Biochemist: The target is a Planctomycetaceae protein, or possibly one domain of it, annotated as a coenzyme Q-binding COQ10 START domain protein. The binder is a 94-residue minibinder.

Target: MPNFSHETVLSAPIDQVFDFLVQPENLSRISPPEAGLRFLDAPDRFSAGVEFQFAVQTFGMVQKITHRITQFASPLQFIEELVKGPLPKWIHTHDFVSVSDNETRIIDHIEFEPPGGIVGIMLTENRIIEHMEDGLFYRHQQLEKFLVKAG

Starting design: DLFDDEDGPFSPDERRRARQKFLDELADFVKDSLGNPDLSPEERAALRQFFLDGLREGVEQLERILRENPDGVDEEDVQEILDFFLDSIDRLSQ

Structure prediction before any mutation:
Amino acid sequence: MPNFSHETVLSAPIDQVFDFLVQPENLSRISPPEAGLRFLDAPDRFSAGVEFQFAVQTFGMVQKITHRITQFASPLQFIEELVKGPLPKWIHTHDFVSVSDNETRIIDHIEFEPPGGIVGIMLTENRIIEHMEDGLFYRHQQLEKFLVKAG
Amino acid sequence: DLFDDEDGPFSPDERRRARQKFLDELADFVKDSLGNPDLSPEERAALRQFFLDGLREGVEQLERILRENPDGVDEEDVQEILDFFLDSIDRLSQ
């Protein structure tokens, strides 16, 4: 099963980091603009069992994707899973660890199945991992700017 | 509406450009793979069948998207890719 993990440590309290990341509007603000992430039918804030829809653009097609929050344990973890979309499987685990009162470790673990057929020949697991790693790196850089005062 | 953006990744022009880039890369990959002079006739025939099977699977996947998730896509975007795959199947079958 293809998977990868990405970790970042932020200089912000765990409750603040978690609260920021469970709001779709905030996720849109910190996502790479070229990826085109746009929430369509989503709550103001994630909670256990909620389904939500968003759109991305890949290879010239708009993909409307539905995920469900399958675990929600504030401020330590939430998990989103693909319900309807372009891949057979996509599970994104968000883990949060308090390193100190003002330092939080974010661990993103993504488990997926790549597409089959001719699309799978072009969109390999390594290419998907690379794209997601770049997006997570960008996201966490932006998150730091919003949550950590720079002087 | 999502499909009506004038600028950015969801605009019709950007979708068309990204789609054309993908299809050109796929066509080049197929052409370069089958043109490898180190392939035996048997290996080349097997590789051609592999691409045909993949393209047919792709057609089935795109048709499934239109049938099962029509609100999740722009029909014209999908149809353009589908037409390309069908053309590729015709060329590789002859």
């Amino acid at each position: 099963m293809p998977n990868f993990s990405h970790e970042t440590v932020l200089s912000a309290p765990i409750d603040q980091v978690f609260d920021f990341l469970v709001q779709p509007e905030n996720l849109s603000r910190i996502s790479p603009p070229e990826a085109g992430l746009r929430f369509l039918d989503a709550p103001d804030r994630f909670s256990a069992g909620v389904e939500f829809q968003f759109a991305v653009q890949t290879f010239g097609m708009v993909q409307k994707i539905t995920h469900r929050i399958t675990q929600f344990a504030s401020p330590l973890q939430f998990i989103e899973e693909l319900v309807k979309g372009p891949l057979p499987k996509w599970i994104h685990t968000h883990d949060f660890v308090s390193v100190s009162d003002n330092e939080t470790r974010i661990i993103d673990h993504i488990e997926f199945e790549p597409p089959g057929g001719i699309v799978g020949i072009m969109l390999t697991e390594n290419r998907i991992i690379e794209h997601m790693e770049d997006g997570l790196f960008y996201r966490h850089q932006q998150l730091e700017k919003f949550l950590v005062k720079a002087g | 509406d999502l499909f009506d953006d004038e600028d950015g990744p969801f605009s019709p022009d950007e979708r068309r450009r990204a789609r054309q880039k993908f299809l050109d890369e796929l066509a080049d990959f197929v052409k370069d793979s089958l043109g490898n002079p180190d392939l035996s006739p048997e290996e080349r025939a097997a590789l051609r069948q592999f691409f045909l099977d993949g393209l047919r699977e792709g057609v089935e996947q795109l048709e499934r998207i239109l049938r099962e998730n029509p609100d999740g896509v722009d029909e014209e975007d999908v149809q353009e890719i589908l037409d390309f795959f069908l053309d590729s199947i015709d060329r590789l079958s002859q």

What is the site like?

Structural biologist: It spans target strands bearing R38, A55, M61, V62, K64 and K84, nearby loops, and a hydrophobic helical stretch with I118, I121 and M122. All the structures and binding changes here are computed, not measured.

Biochemist: The first candidate swaps G to W at position 72 and D to L at position 77. G72, in a loop, hydrogen-bonds backbone to backbone with target K64; D77, in helix 3, touches target M61. Is it a predicted improvement?

Structural biologist: No, a large step backward, with no reliable pose. The loop may need glycine's flexibility, but either swap could be responsible.

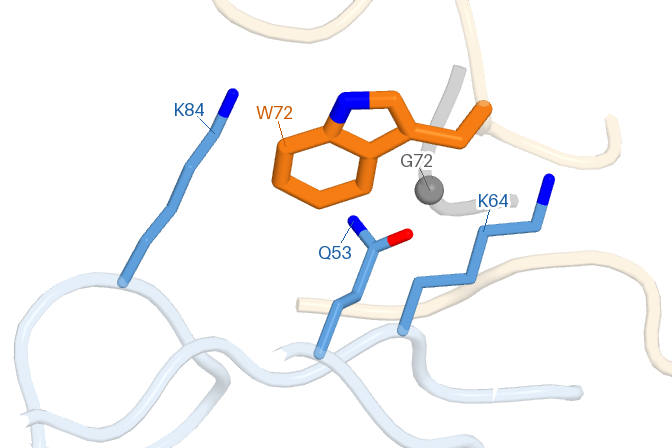
G to W at position 72, overlaid on the earlier pose near target Q53, K64 and K84, with the old side chain gray, the new orange and target residues blue. Dashes in these pictures mark polar contacts in a single prediction; the text goes by what most predictions agree on, which may be fewer bonds.

Biochemist: Next, I to M at position 65 and N to W at position 69. I65, in helix 2, has no stable contact; loop residue N69 hydrogen-bonds to target K84. Does predicted binding drop?

Structural biologist: No, it climbs, and this becomes the current lead. M65 reaches target M61, while W69 lies against target Q63, K64, K84 and G85. Both plausibly bury more surface, the indole covering the lysines' aliphatic stems, but their contributions cannot be separated.

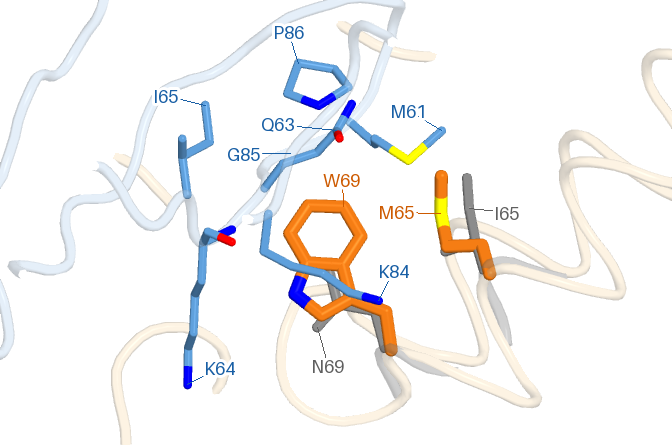
N to W at position 69 and I to M at position 65, with target M61, Q63, K64, K84 and G85.

Biochemist: How does G to K at position 54 compare? This helix 2 glycine makes a backbone hydrogen bond with target I118.

Structural biologist: Its predicted affinity closely matches the current lead, which stays. The bond survives and lysine touches target G117, I118 and I121, but binder F51 loses target I121 and binder E57 no longer rests on target G117. The new contacts may simply displace old ones.

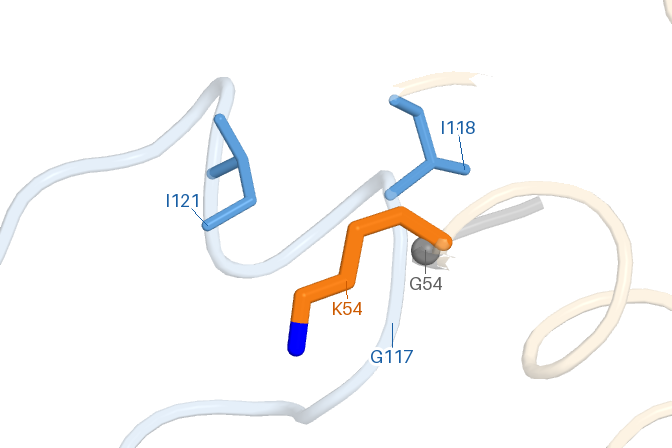
G to K at position 54, with target G117, I118 and I121.

Biochemist: Now F to Q at position 22 and D to E at position 71. F22, in helix 1, sits against target F59, G60 and M122; loop residue D71 grazes target K64. An improvement?

Structural biologist: No, a large predicted setback. E71 forms a salt bridge with target K84, but Q22 keeps only target F59. Lost hydrophobic packing may outweigh the charge pair, though neither swap is isolated.

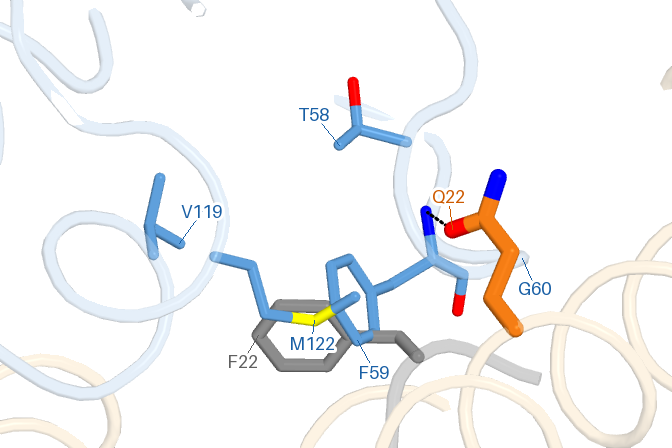
F to Q at position 22, with target F59, G60, V119 and M122.

Biochemist: Take F to T at position 10 and V to K at position 73, both in loops. F10 contacts target G36, A55, V56 and V62; V73 brushes target M61, V62 and Q63. Does binding drop?

Structural biologist: Yes, the prediction drops sharply, and no convincing pose emerges. Threonine probably cannot cover the ring's nonpolar patch, although the added lysine could also be at fault.

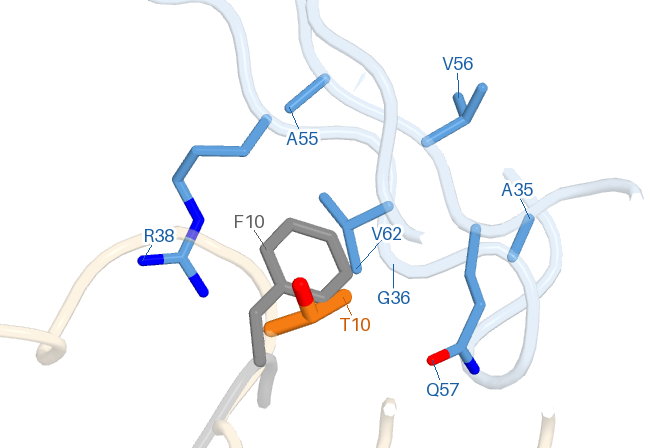
F to T at position 10, overlaid on the earlier pose near target G36, A55, V56 and V62.

Biochemist: How does D to W at position 71 compare, replacing that light touch on target K64?

Structural biologist: It falls far short of the current lead in predicted affinity. Tryptophan contacts target Q53, K64 and K84, with a backbone hydrogen bond to K64, while binder P9, A18 and F22 each lose a partner. Perhaps a larger residue here shifts the binder's seating; the contacts alone don't explain so large a loss.

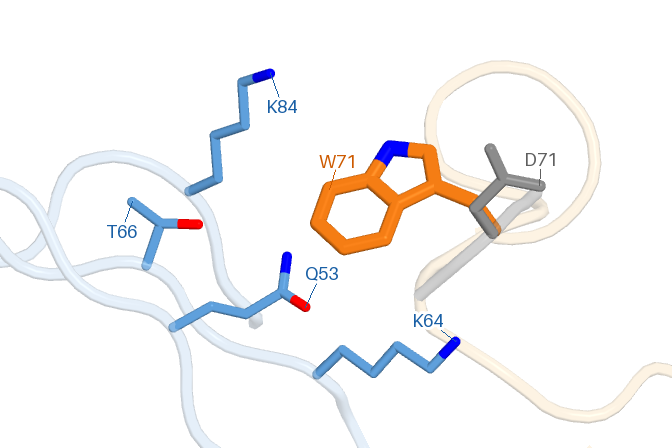
W replacing D at position 71, with target Q53, K64, T66 and K84.

Biochemist: Is F to I at position 22 an improvement? It replaces the ring against target F59, G60 and M122.

Structural biologist: No, a predicted step backward. Isoleucine retains only target F59, and binder M65 loses target M61. Hydrophobicity seems insufficient without the ring's reach.

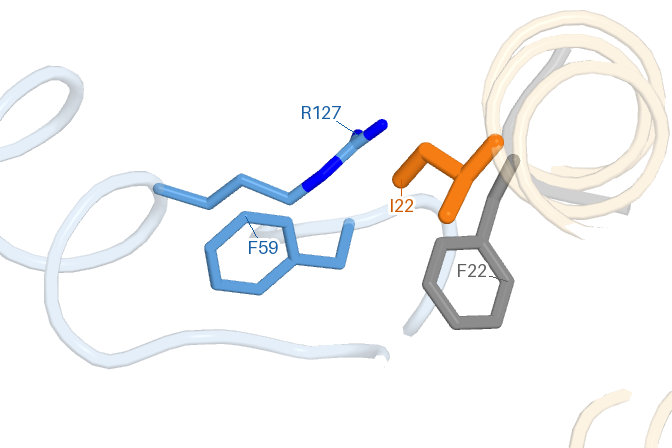
F to I at position 22, with the old binder overlaid on the new pose, near target F59 and R127.

Biochemist: And with F to S at position 22, replacing the same ring, does binding drop?

Structural biologist: Yes, it is predicted to drop. Serine also keeps only target F59, and binder F29 loses target M122. Polar or nonpolar, these replacements apparently cannot bridge the target's loop and helix.

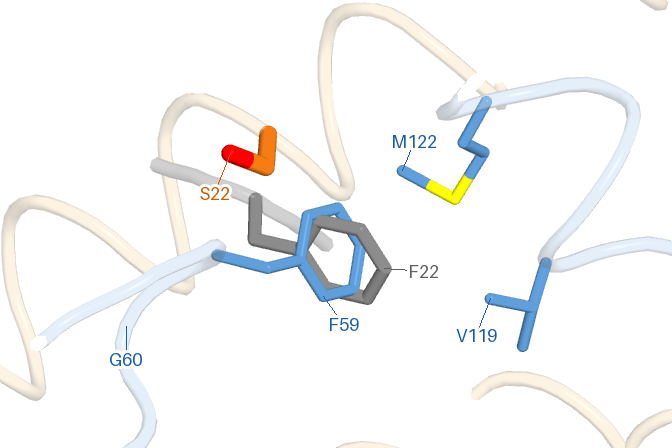
F to S at position 22, with target F59, G60, V119 and M122.

Biochemist: How does F to Y at position 50 compare? F50, in helix 2, rests on target I121.

Structural biologist: It outperforms the current lead in the prediction and takes its place. Tyrosine keeps target I121, while binder L2 gains target A55 and binder I81 gains target G60. A polar tip may suit a partly exposed position, though no new hydrogen bond to the target appears.

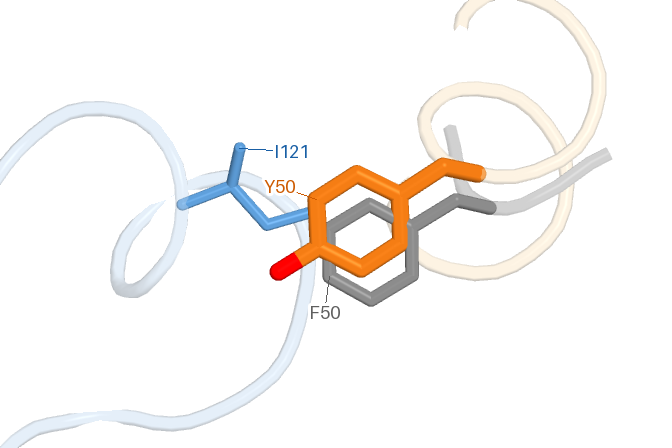
F to Y at position 50, with target I121.

Biochemist: Is V to I at position 73 an improvement? The valine skims target M61, V62 and Q63.

Structural biologist: No, predicted binding is roughly equal, so valine stays. Isoleucine skims the same residues, suggesting the extra carbon finds little to bury.

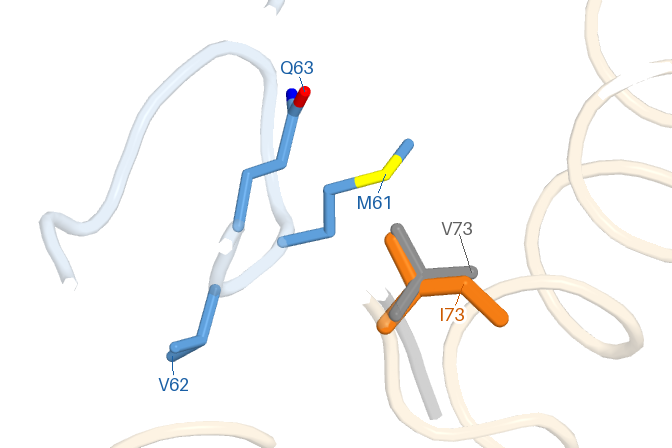
V to I at position 73, with target M61, V62 and Q63.

Biochemist: Consider F to L at position 29, in helix 1, where the ring meets target I121 and M122. Does binding drop?

Structural biologist: Yes, predicted binding weakens. Leucine hardly reaches either residue, so it is probably too small to cover this face of the target's helix.

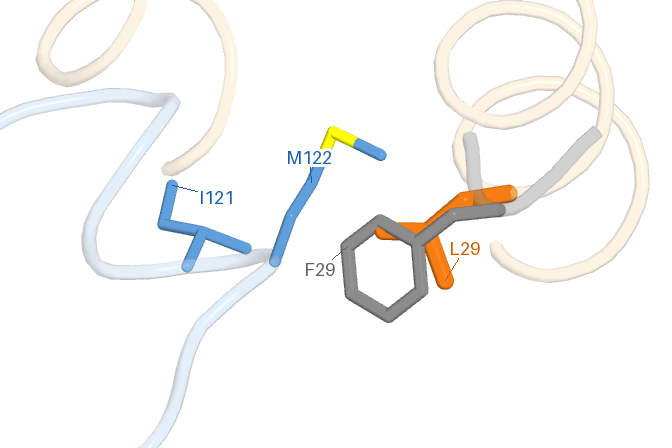
F to L at position 29, with target I121 and M122.

Biochemist: How does Y to R at position 50 compare, given tyrosine's contact with target I121?

Structural biologist: It closely matches the current lead's predicted affinity, and tyrosine stays. Arginine still touches target I121, and binder F22 gains target V119. Its aliphatic stem likely stands in for the ring, again with a polar tip free to face water.

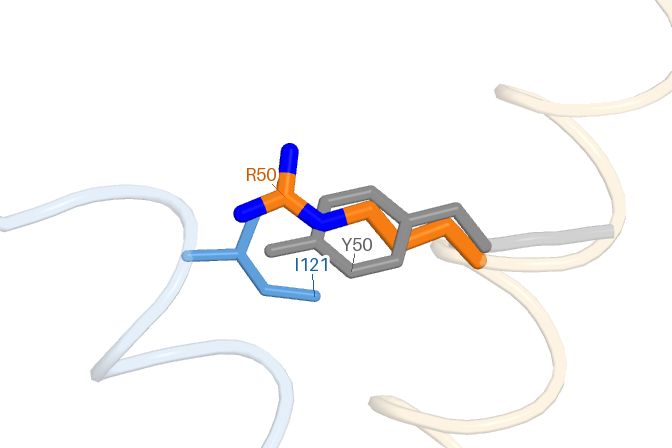
Y to R at position 50, with target I121.

Biochemist: Next, L to F at position 26 and M to I at position 65. L26, in helix 1, contacts target I118 and M122; M65 contacts target M61. An improvement?

Structural biologist: No, a large step backward in the prediction. F26 keeps the same partners, but binder F29 loses target I121, and the restored isoleucine at 65 has no lasting contact. Crowding by the ring, loss of methionine's reach, or both could explain it.

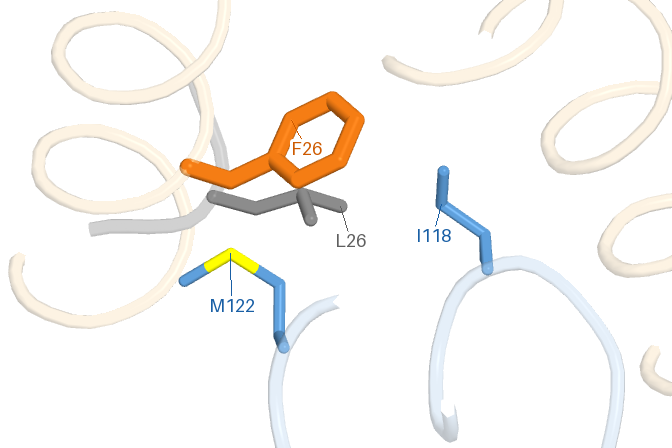
L to F at position 26, with target I118 and M122.

Biochemist: With G to A at position 54, where glycine's backbone bonds to target I118, does binding drop?

Structural biologist: Yes, the computed binding falls. Alanine keeps the bond and adds contact with target G117, I118 and I121, so the contacts don't explain the loss. Possibly the approach is close enough that a side chain costs at least what it gains.

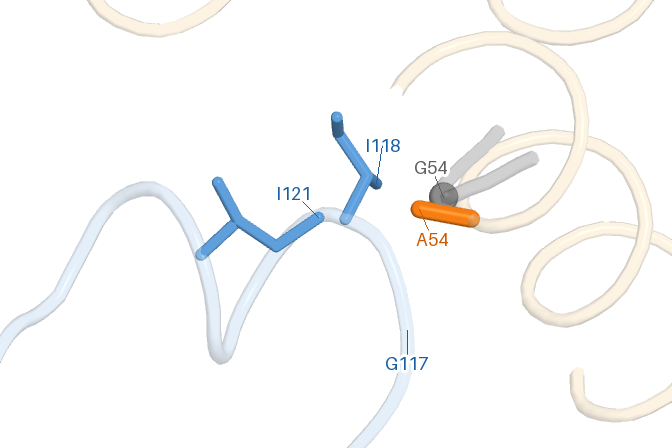
G to A at position 54, with target G117, I118 and I121.

Biochemist: How does Q to N at position 61 compare? This binder glutamine, in helix 2, just grazes target G116 and G117.

Structural biologist: It is predicted to outperform the current lead, and replaces it. Asparagine grazes the same glycines. A shorter amide might fit more easily beside that loop, but the contacts show no clear cause.

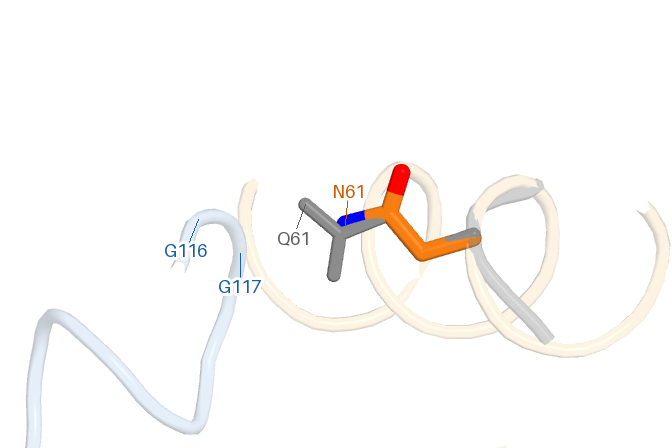
Q to N at position 61, with target G116 and G117.

Biochemist: Is G to K at position 54 an improvement on this background? Glycine still has its backbone bond to target I118.

Structural biologist: No, a predicted step backward. Lysine again keeps the bond and touches target G117, I118 and I121. It was neutral before the swaps at binder positions 50 and 61, so its cost may depend on context, though the contacts don't show how.

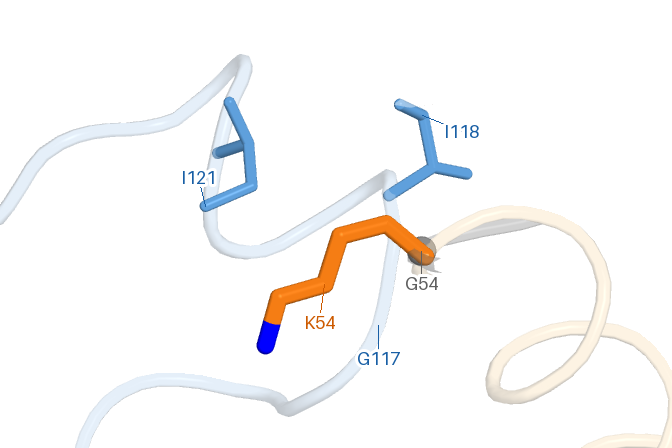
G to K at position 54, with target G117, I118 and I121.

Biochemist: Which design is best overall?

Structural biologist: The one carrying I to M at position 65, N to W at position 69, F to Y at position 50 and Q to N at position 61. It is predicted to bind far better than the start, with a confidently modelled interface.

Final design: DLFDDEDGPFSPDERRRARQKFLDELADFVKDSLGNPDLSPEERAALRQYFLDGLREGVENLERMLREWPDGVDEEDVQEILDFFLDSIDRLSQ

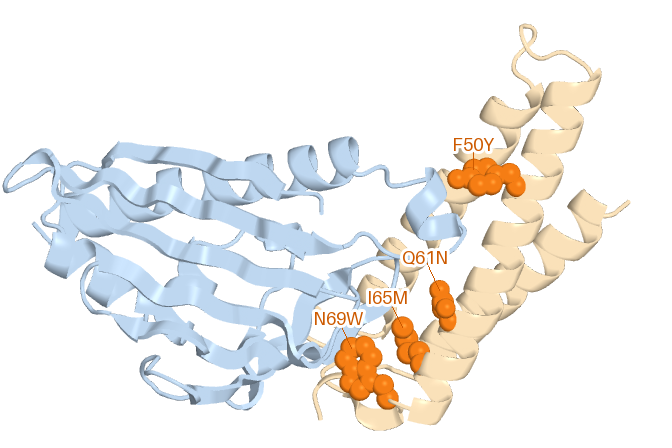
The final complex, with the target pale blue, the binder pale orange and side chains that differ from the start as orange spheres.

Biochemist: So what does this target want from a binder?

Structural biologist: The predictions favor hydrophobic cover for the target's I118, I121 and M122, supplied by binder F22, L26, F29, F51, L55 and F85. Phenylalanine is preferred at 22, where it also reaches target F59, and at 29. Position 50 favors a sizeable side chain with a polar end, tyrosine or arginine. On the target's strands, the favored design places binder F10 over A55 and V62, with methionine at 65 and tryptophan at 69 reaching target M61 and K84 respectively, though these were only changed in pairs.

Small residues matter too. The predictions favor glycine at binder position 54, asparagine over glutamine at 61 and aspartate at 71, and offer no reason to disturb glycine at 72, whose backbone pairs with target K64. They argue against shrinking the aromatic anchors or adding bulk at 54 or 71, where extra contacts bring no predicted gain.